A nanobody against a cyanobacterial DUF1257 protein

The surface this nanobody covers is made of helix, strand and loop, and it mixes hydrophobic side chains with polar and charged ones. It belongs to a DUF1257 domain-containing protein from Cyanophyceae.

Target sequence: MSHFQTLRSKLTDIELLKTCLRELGITVQTNTEVRGAGCQRIQADVVAVLEGGYDIGWSRNPNGSLDLVADLWGVASKHNIAELMSSINQKYMLNKTLTAIQQPGLQHARVQVMMQS

Starting nanobody: QVQLQESGGGLVQPGGSLTLSCAASGYTDSILSMGWFRQAPGKENEGVAAIDTSDGSTTYADSVKGRFTISRDNAKDTVYLRMNSLKPEDTAIYYCASLVLDSPEGLPLFYWGQGTQVTVSS

This is the structural model for those sequences.
């Protein structure tokens, strides 16, 4: 069953997204195709390669935001989407906060954010 | 949050027909598509059919194409699965599912019904 969805995400930093995916142990490919049902494929800038023959991708919009691109019904047949998306989002937000703490002039103000997890 | 309630399951002879329905309630404006999965004993969850709420486009598993038809009530948040020419291999628990976009987080997720049993046997 093939039905690619394109959804606007709140993610904007594609390099940070790649780092987060790798830290979660997810195989990352770039500038390649997202697998859907059968032979269905669609191009994406970053691809999370999943077991079971369905992938999740992200592509950069001209305005700087990232669109999620996937055959989500196919992914849901093999994976817990809620847990997967939540894990990616949590890792991304944590790493974004850690990057901000490393900037000069903000270090002491950001320590409490890390402790709240 | 979206709640889904399936109905219409039961026992039917091979070659028979059933129509499943699924009523959605709660924050239904966030639903992007609705459809059906099924799980037979000892088998993986299988997507059966889905319908997009924006343009009404439909998709089907190869195993059910030409036999099953998904439709949506124009008035509201109910989808139907008309199942014709049923086979013993169609025996499963059928789950209604809705794909939503969680507005605060912007994350896709599925809500699931509790399932309805369809049994095809002589």

Residues are numbered sequentially along each chain, not by an antibody scheme. Every structure here is computed, and every outcome comes from comparing predicted interfaces rather than from measurement. Each candidate is made from the working design, the best so far, and judged against it.

1. Q: What happens with isoleucine in place of the binder's Met34 (CDR1), glutamate in place of Ala50 (CDR2) and tyrosine in place of Phe110 (CDR3)? A: The candidate is predicted to bind much more weakly, with no reliable placement on the target. In the working design all three positions meet the target's Trp73, Met34 only marginally. Ala50 also rests on target Met1, and Phe110 on Leu72, Ala76 and Ile81. A charge or a hydroxyl may be unwelcome in such hydrophobic surroundings, but no single mutation can be blamed.

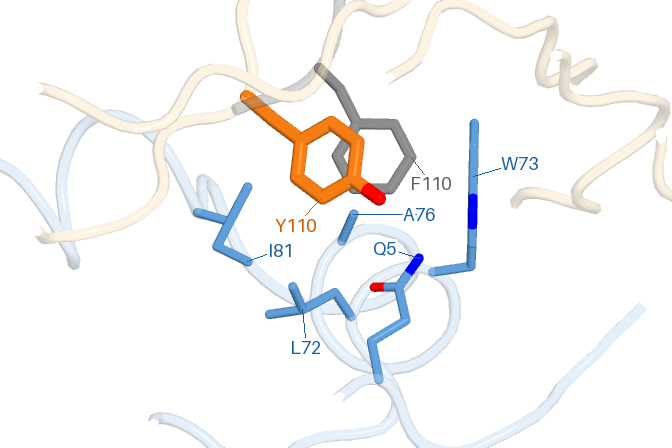
Tyrosine in place of Phe110 near target Leu72, Trp73, Ala76 and Ile81, with the old side chain gray, the new one orange and target residues blue. Here and below, any dashes link polar atoms that lie close in one sampled model; the discussion ignores those that don't recur across predictions.

2. Q: How does the binder's CDR3 take valine in place of Leu99, isoleucine in place of Leu101 and glutamate in place of Pro104? A: Predicted binding is far weaker, and the pose is uncertain. Originally Leu99 lies against the target's Gln5 and Leu72, Leu101 grazes Leu7, and the backbone of Pro104 hydrogen-bonds to Lys10. The mutations could disturb packing or loop shape, and their effects cannot be separated here.

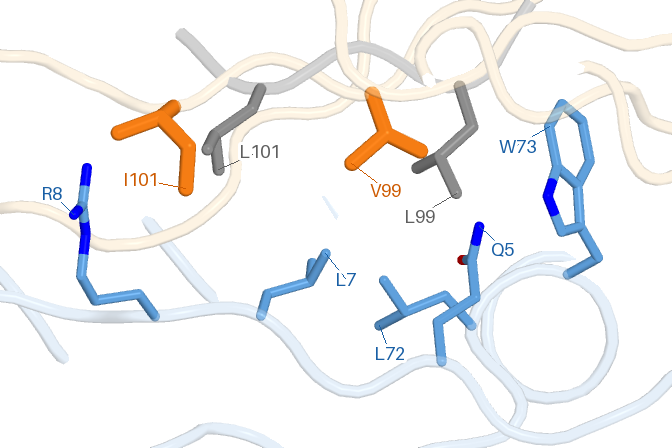
Valine in place of Leu99 and isoleucine in place of Leu101, with target Gln5, Leu7, Arg8, Leu72 and Trp73.

3. Q: What about serine in place of Pro108, in the binder's CDR3? A: This candidate is expected to bind much more weakly and finds no dependable pose. The proline ring sits among the target's Leu7, Leu68, Leu72 and Met85. Small, polar serine probably fills that hydrophobic pocket poorly, and it lacks the ring that stiffens the loop.

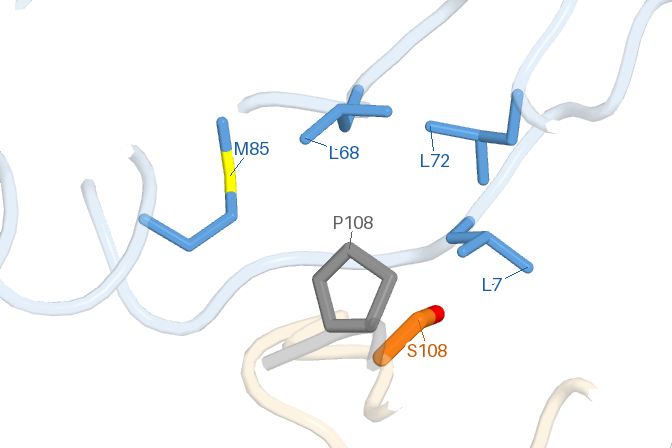
Serine in place of Pro108, overlaid on the earlier design's pose, with target Leu7, Leu68, Leu72 and Met85.

4. Q: What does methionine in place of the binder's Gly106 do in CDR3? A: The candidate is predicted to bind more tightly and becomes the working design. Glycine only brushes the target's Arg8 and Lys10, whereas methionine packs against both. Those residues have long hydrocarbon stems beneath their charged tips, which plausibly suit a flexible, nonpolar partner. The binder's Leu109 also gains contact with target Ala82.

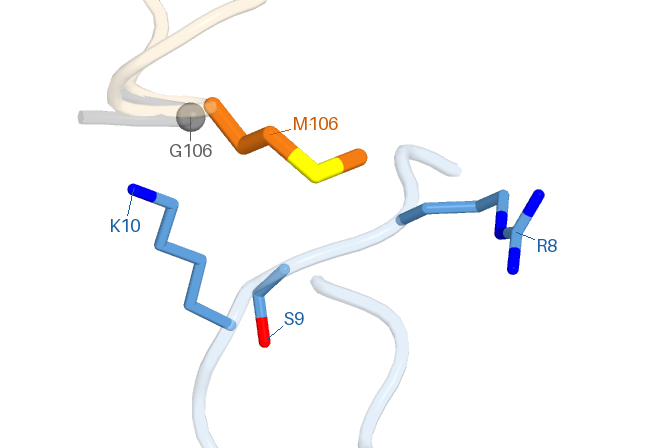
Methionine in place of Gly106, with target Arg8, Ser9 and Lys10.

5. Q: What follows from isoleucine in place of the binder's Leu99? A: Much weaker binding is predicted, without a trustworthy pose. Leucine packs against the target's Gln5 and Leu72. Isoleucine has the same atoms but branches closer to the backbone, so this site seems to need a particular shape as well as hydrophobicity.

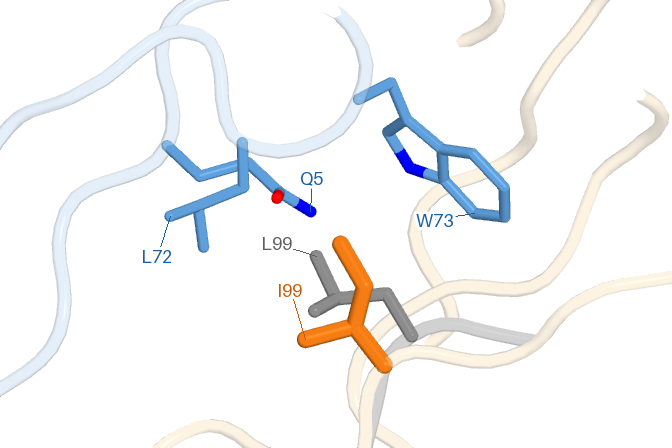
Isoleucine in place of Leu99, with target Gln5, Leu72 and Trp73.

6. Q: How does tyrosine fare in place of the binder's Leu101? A: Predicted binding tightens, and the mutation joins Met106 in the working design. Leucine makes only glancing contact with the target's Leu7 and Arg8. Tyrosine packs on Leu7 and hydrogen-bonds to the backbone of Arg8, so the larger side chain appears to close the distance to this strand.

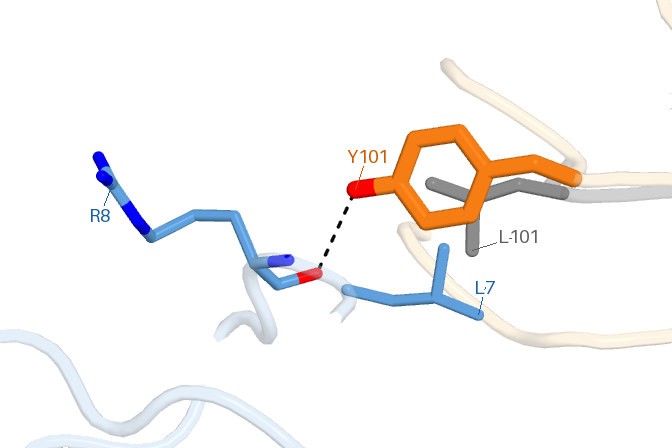
Tyrosine in place of Leu101, with target Leu7 and Arg8.

7. Q: And glutamate in place of Ser33, in the binder's CDR1? A: This candidate is predicted to bind more tightly, so Glu33 is carried forward. Serine hydrogen-bonds only to the target's Trp73. Glutamate keeps that bond, adds bonds to His3 and Gln5, and packs against His3, probably because its longer side chain brings a carboxylate within reach of several donors. Elsewhere, binder Asn45 and Ala50 gain packing on target Ser77 and Met1 respectively, while binder Leu32 leaves target Leu7.

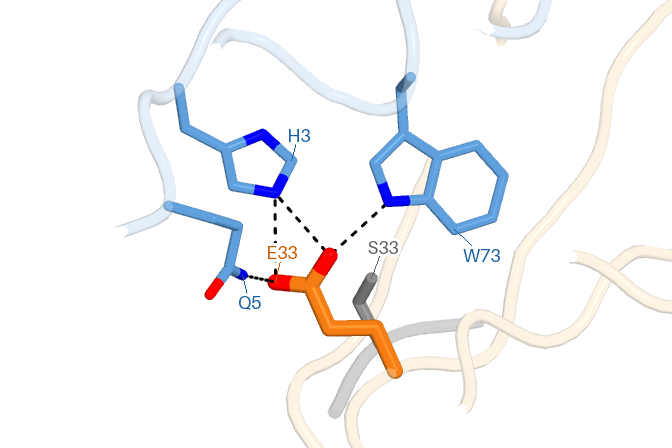
Glutamate in place of Ser33, with target His3, Gln5 and Trp73.

8. Q: What is the effect of aspartate in place of the binder's Pro104? A: Predicted binding stays about the same, and the working design keeps proline. Both residues hydrogen-bond to the target's Lys10 through their backbone, which any amino acid can supply. The new negative charge finds no salt bridge.

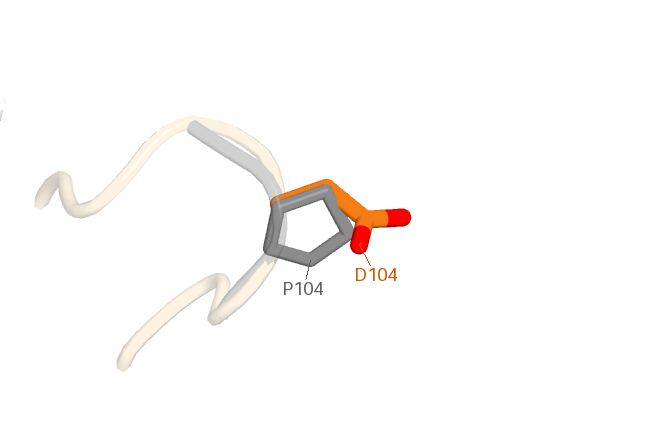
Aspartate in place of Pro104, with no target residue near enough to draw.

9. Q: What if the binder's CDR3 has leucine in place of Tyr101, proline in place of Ser103 and isoleucine in place of Pro104? A: There is little change in predicted binding, and none of the three is kept. Leucine loses the bond to the target's Arg8 and only grazes Leu7. Position 103 has no stable contact either way, and Ile104 retains the backbone bond to target Lys10. Given the sixth candidate, the other mutations may offset the loss of tyrosine, but the contacts do not show how.

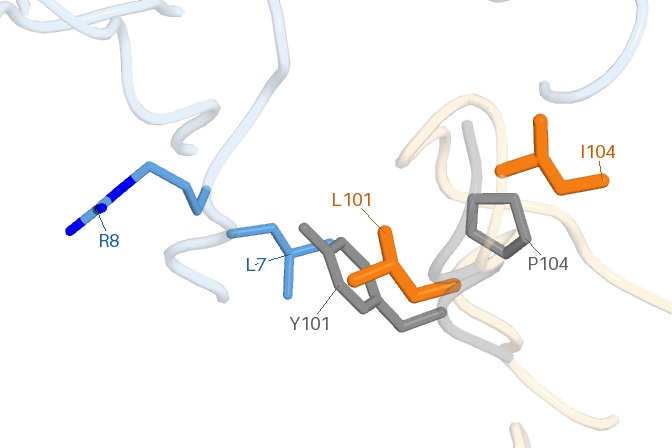
Leucine in place of Tyr101 and isoleucine in place of Pro104, with target Leu7 and Arg8.

10. Q: How does arginine do in place of the binder's Leu99? A: The candidate is predicted to bind far more weakly, and its position on the target is unresolved. A long, charged side chain is likely a poor fit where compact leucine nestles against the target's Gln5 and Leu72.

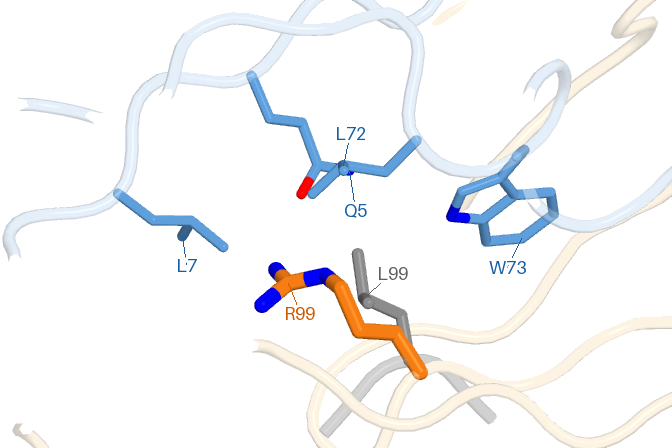
Arginine in place of Leu99, with target Gln5, Leu7, Leu72 and Trp73.

11. Q: What comes of tryptophan in place of Ala50, in the binder's CDR2? A: Predicted binding becomes much weaker. Alanine packs on the target's Met1 and Trp73, but tryptophan keeps only Trp73. The binder's Ala61, Leu99 and Tyr101 also lose their packing on target Met1, Gln5 and Leu7 respectively, although binder Leu107 gains target Ile88. Changes this widespread suggest that the bulky ring shifts the whole nanobody.

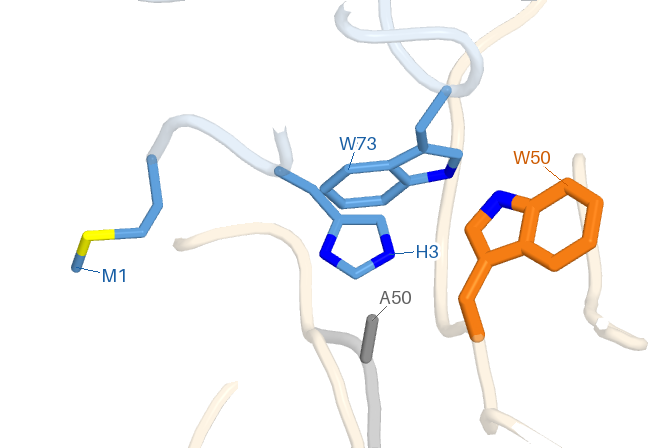
Tryptophan in place of Ala50, with target Met1, His3 and Trp73.

12. Q: What does arginine in place of the binder's Glu105 do in CDR3? A: The candidate is expected to bind about as well as before, and glutamate stays. In the working design Glu105 forms a salt bridge with the target's Lys10, which arginine merely skims. That bridge apparently contributes little, perhaps because water competes for exposed charges.

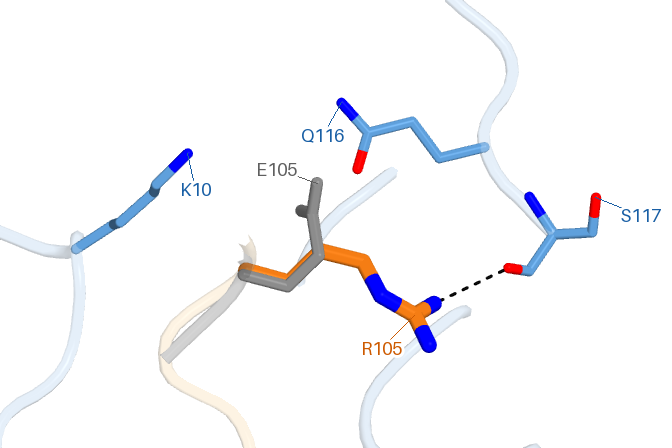
Arginine in place of Glu105, with target Lys10, Gln116 and Ser117.

13. Q: And alanine in place of the binder's Leu99? A: Far weaker binding is predicted, with no convincing pose. A lone methyl group probably cannot fill the space that leucine occupies against the target's Gln5 and Leu72. Shrinking this side chain does no better than reshaping or lengthening it.

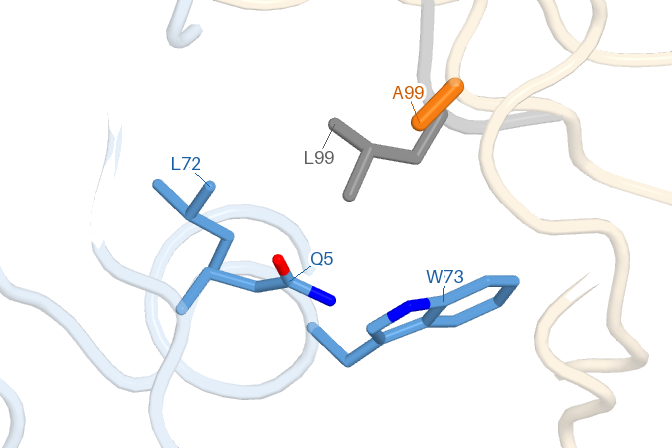
Alanine in place of Leu99, overlaid on the earlier design's pose, with target Gln5, Leu72 and Trp73.

14. Q: What happens with lysine in place of Gly35, in the binder's CDR1? A: This candidate is predicted to bind much more weakly and cannot be placed with confidence. Glycine just touches the target's Trp73. As with Gly106, the contact is light, but here there may be no room for a long, charged side chain.

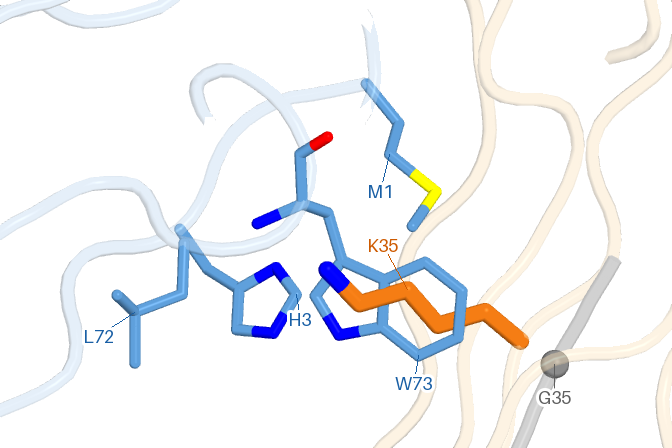
Lysine in place of Gly35, overlaid on the earlier design's pose, with target Met1, His3, Leu72 and Trp73.

15. Q: How does the binder's CDR3 respond to phenylalanine in place of Tyr101 and isoleucine in place of both Leu107 and Leu109? A: The candidate is predicted to bind more tightly, and all three mutations enter the working design. Phe101 still packs on the target's Leu7 but has no hydroxyl to bond with Arg8. Ile107 keeps target Met85 and loses Asn89, while Ile109 stays on Ala82. Binder Glu105 gains a backbone hydrogen bond to target Asn89, and binder Leu99 loses target Gln5. These contacts do not clearly explain the gain, and no one mutation can be credited.

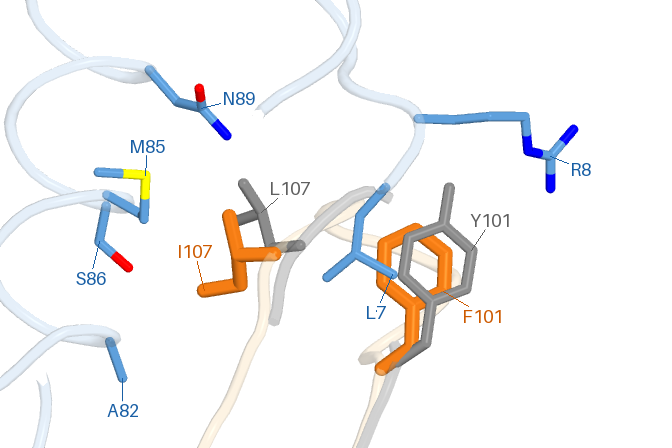
Isoleucine in place of Leu107 and phenylalanine in place of Tyr101, with target Leu7, Arg8, Met85 and Asn89.

16. Q: What about valine in place of the binder's Pro104? A: Predicted binding is essentially unchanged, so proline remains. Both residues only brush the target's Lys10, and new packing between binder Phe101 and target Arg8 brings no clear benefit. As with aspartate, the side chain here seems to matter little.

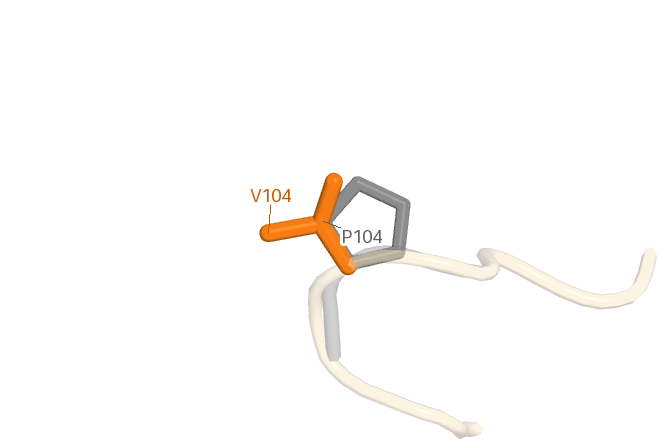
Valine in place of Pro104, with no target residue close enough to show.

17. Q: How does arginine in place of the binder's Leu99 fare in the present working design? A: It is predicted to bind much more weakly and is set aside. Arginine keeps leucine's packing on the target's Leu72 and adds a hydrogen bond to Gln5. Binder Glu33 gains packing on target Trp73, but binder Pro108 loses target Met85. The new bond may not repay the cost of crowding a charge into a hydrophobic site.

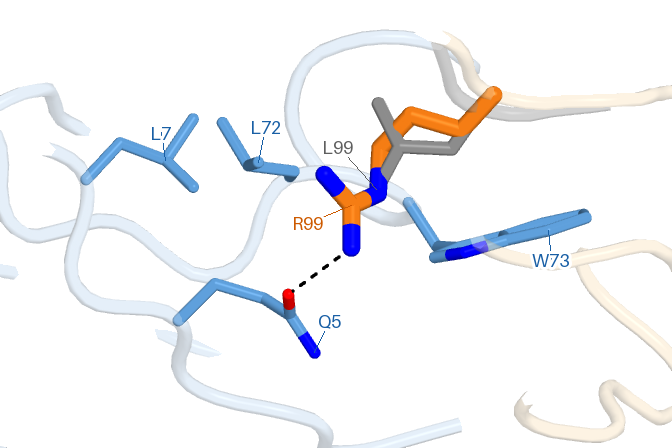
Arginine in place of Leu99, with target Gln5, Leu7, Leu72 and Trp73.

The best design overall is the fifteenth candidate, which differs from the start by Glu33, Phe101, Met106, Ile107 and Ile109. It is predicted to bind far more tightly than the starting nanobody, and its interface is modelled with confidence.

Final nanobody: QVQLQESGGGLVQPGGSLTLSCAASGYTDSILEMGWFRQAPGKENEGVAAIDTSDGSTTYADSVKGRFTISRDNAKDTVYLRMNSLKPEDTAIYYCASLVFDSPEMIPIFYWGQGTQVTVSS

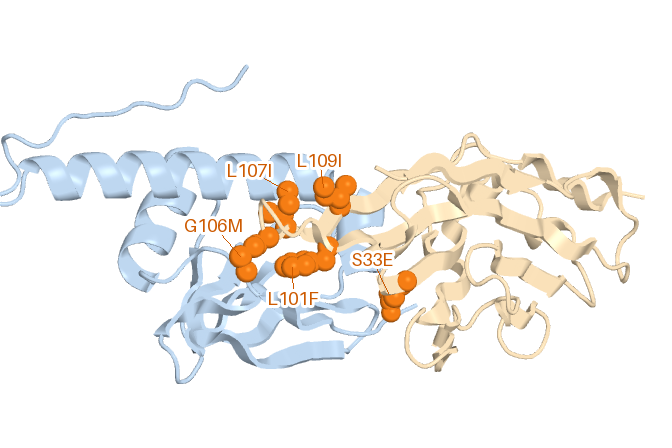
The whole final complex, with the target pale blue, the binder pale orange and side chains that differ from the start as orange spheres.

What does this target want from a binder? The predictions favor close hydrophobic packing around its Leu72 and Trp73. The binder's Leu99, Pro108 and Phe110 all meet Leu72, while its Phe37, Ala50, Ala97 and Phe110 surround Trp73. They favor leucine specifically at binder position 99, proline at 108, and small residues at 35 and 50. Phe110 looks central too, though it is never changed alone.

Around that core, the predictions favor glutamate at binder position 33 to bond with target His3, Gln5 and Trp73, an aromatic ring at 101 against Leu7, and methionine at 106 along Arg8 to Lys10. Isoleucines at 107 and 109, favored only together with Phe101, cover target Met85 and Ala82. Binder Glu44 pairs with target Lys78, but that bridge is untested. Binder positions 104 and 105 tolerate the single mutations tried, without predicted gain. The changes to avoid are bulk or charge at binder positions 35 and 50, serine at 108, and the shorter, longer or differently branched replacements tried for Leu99.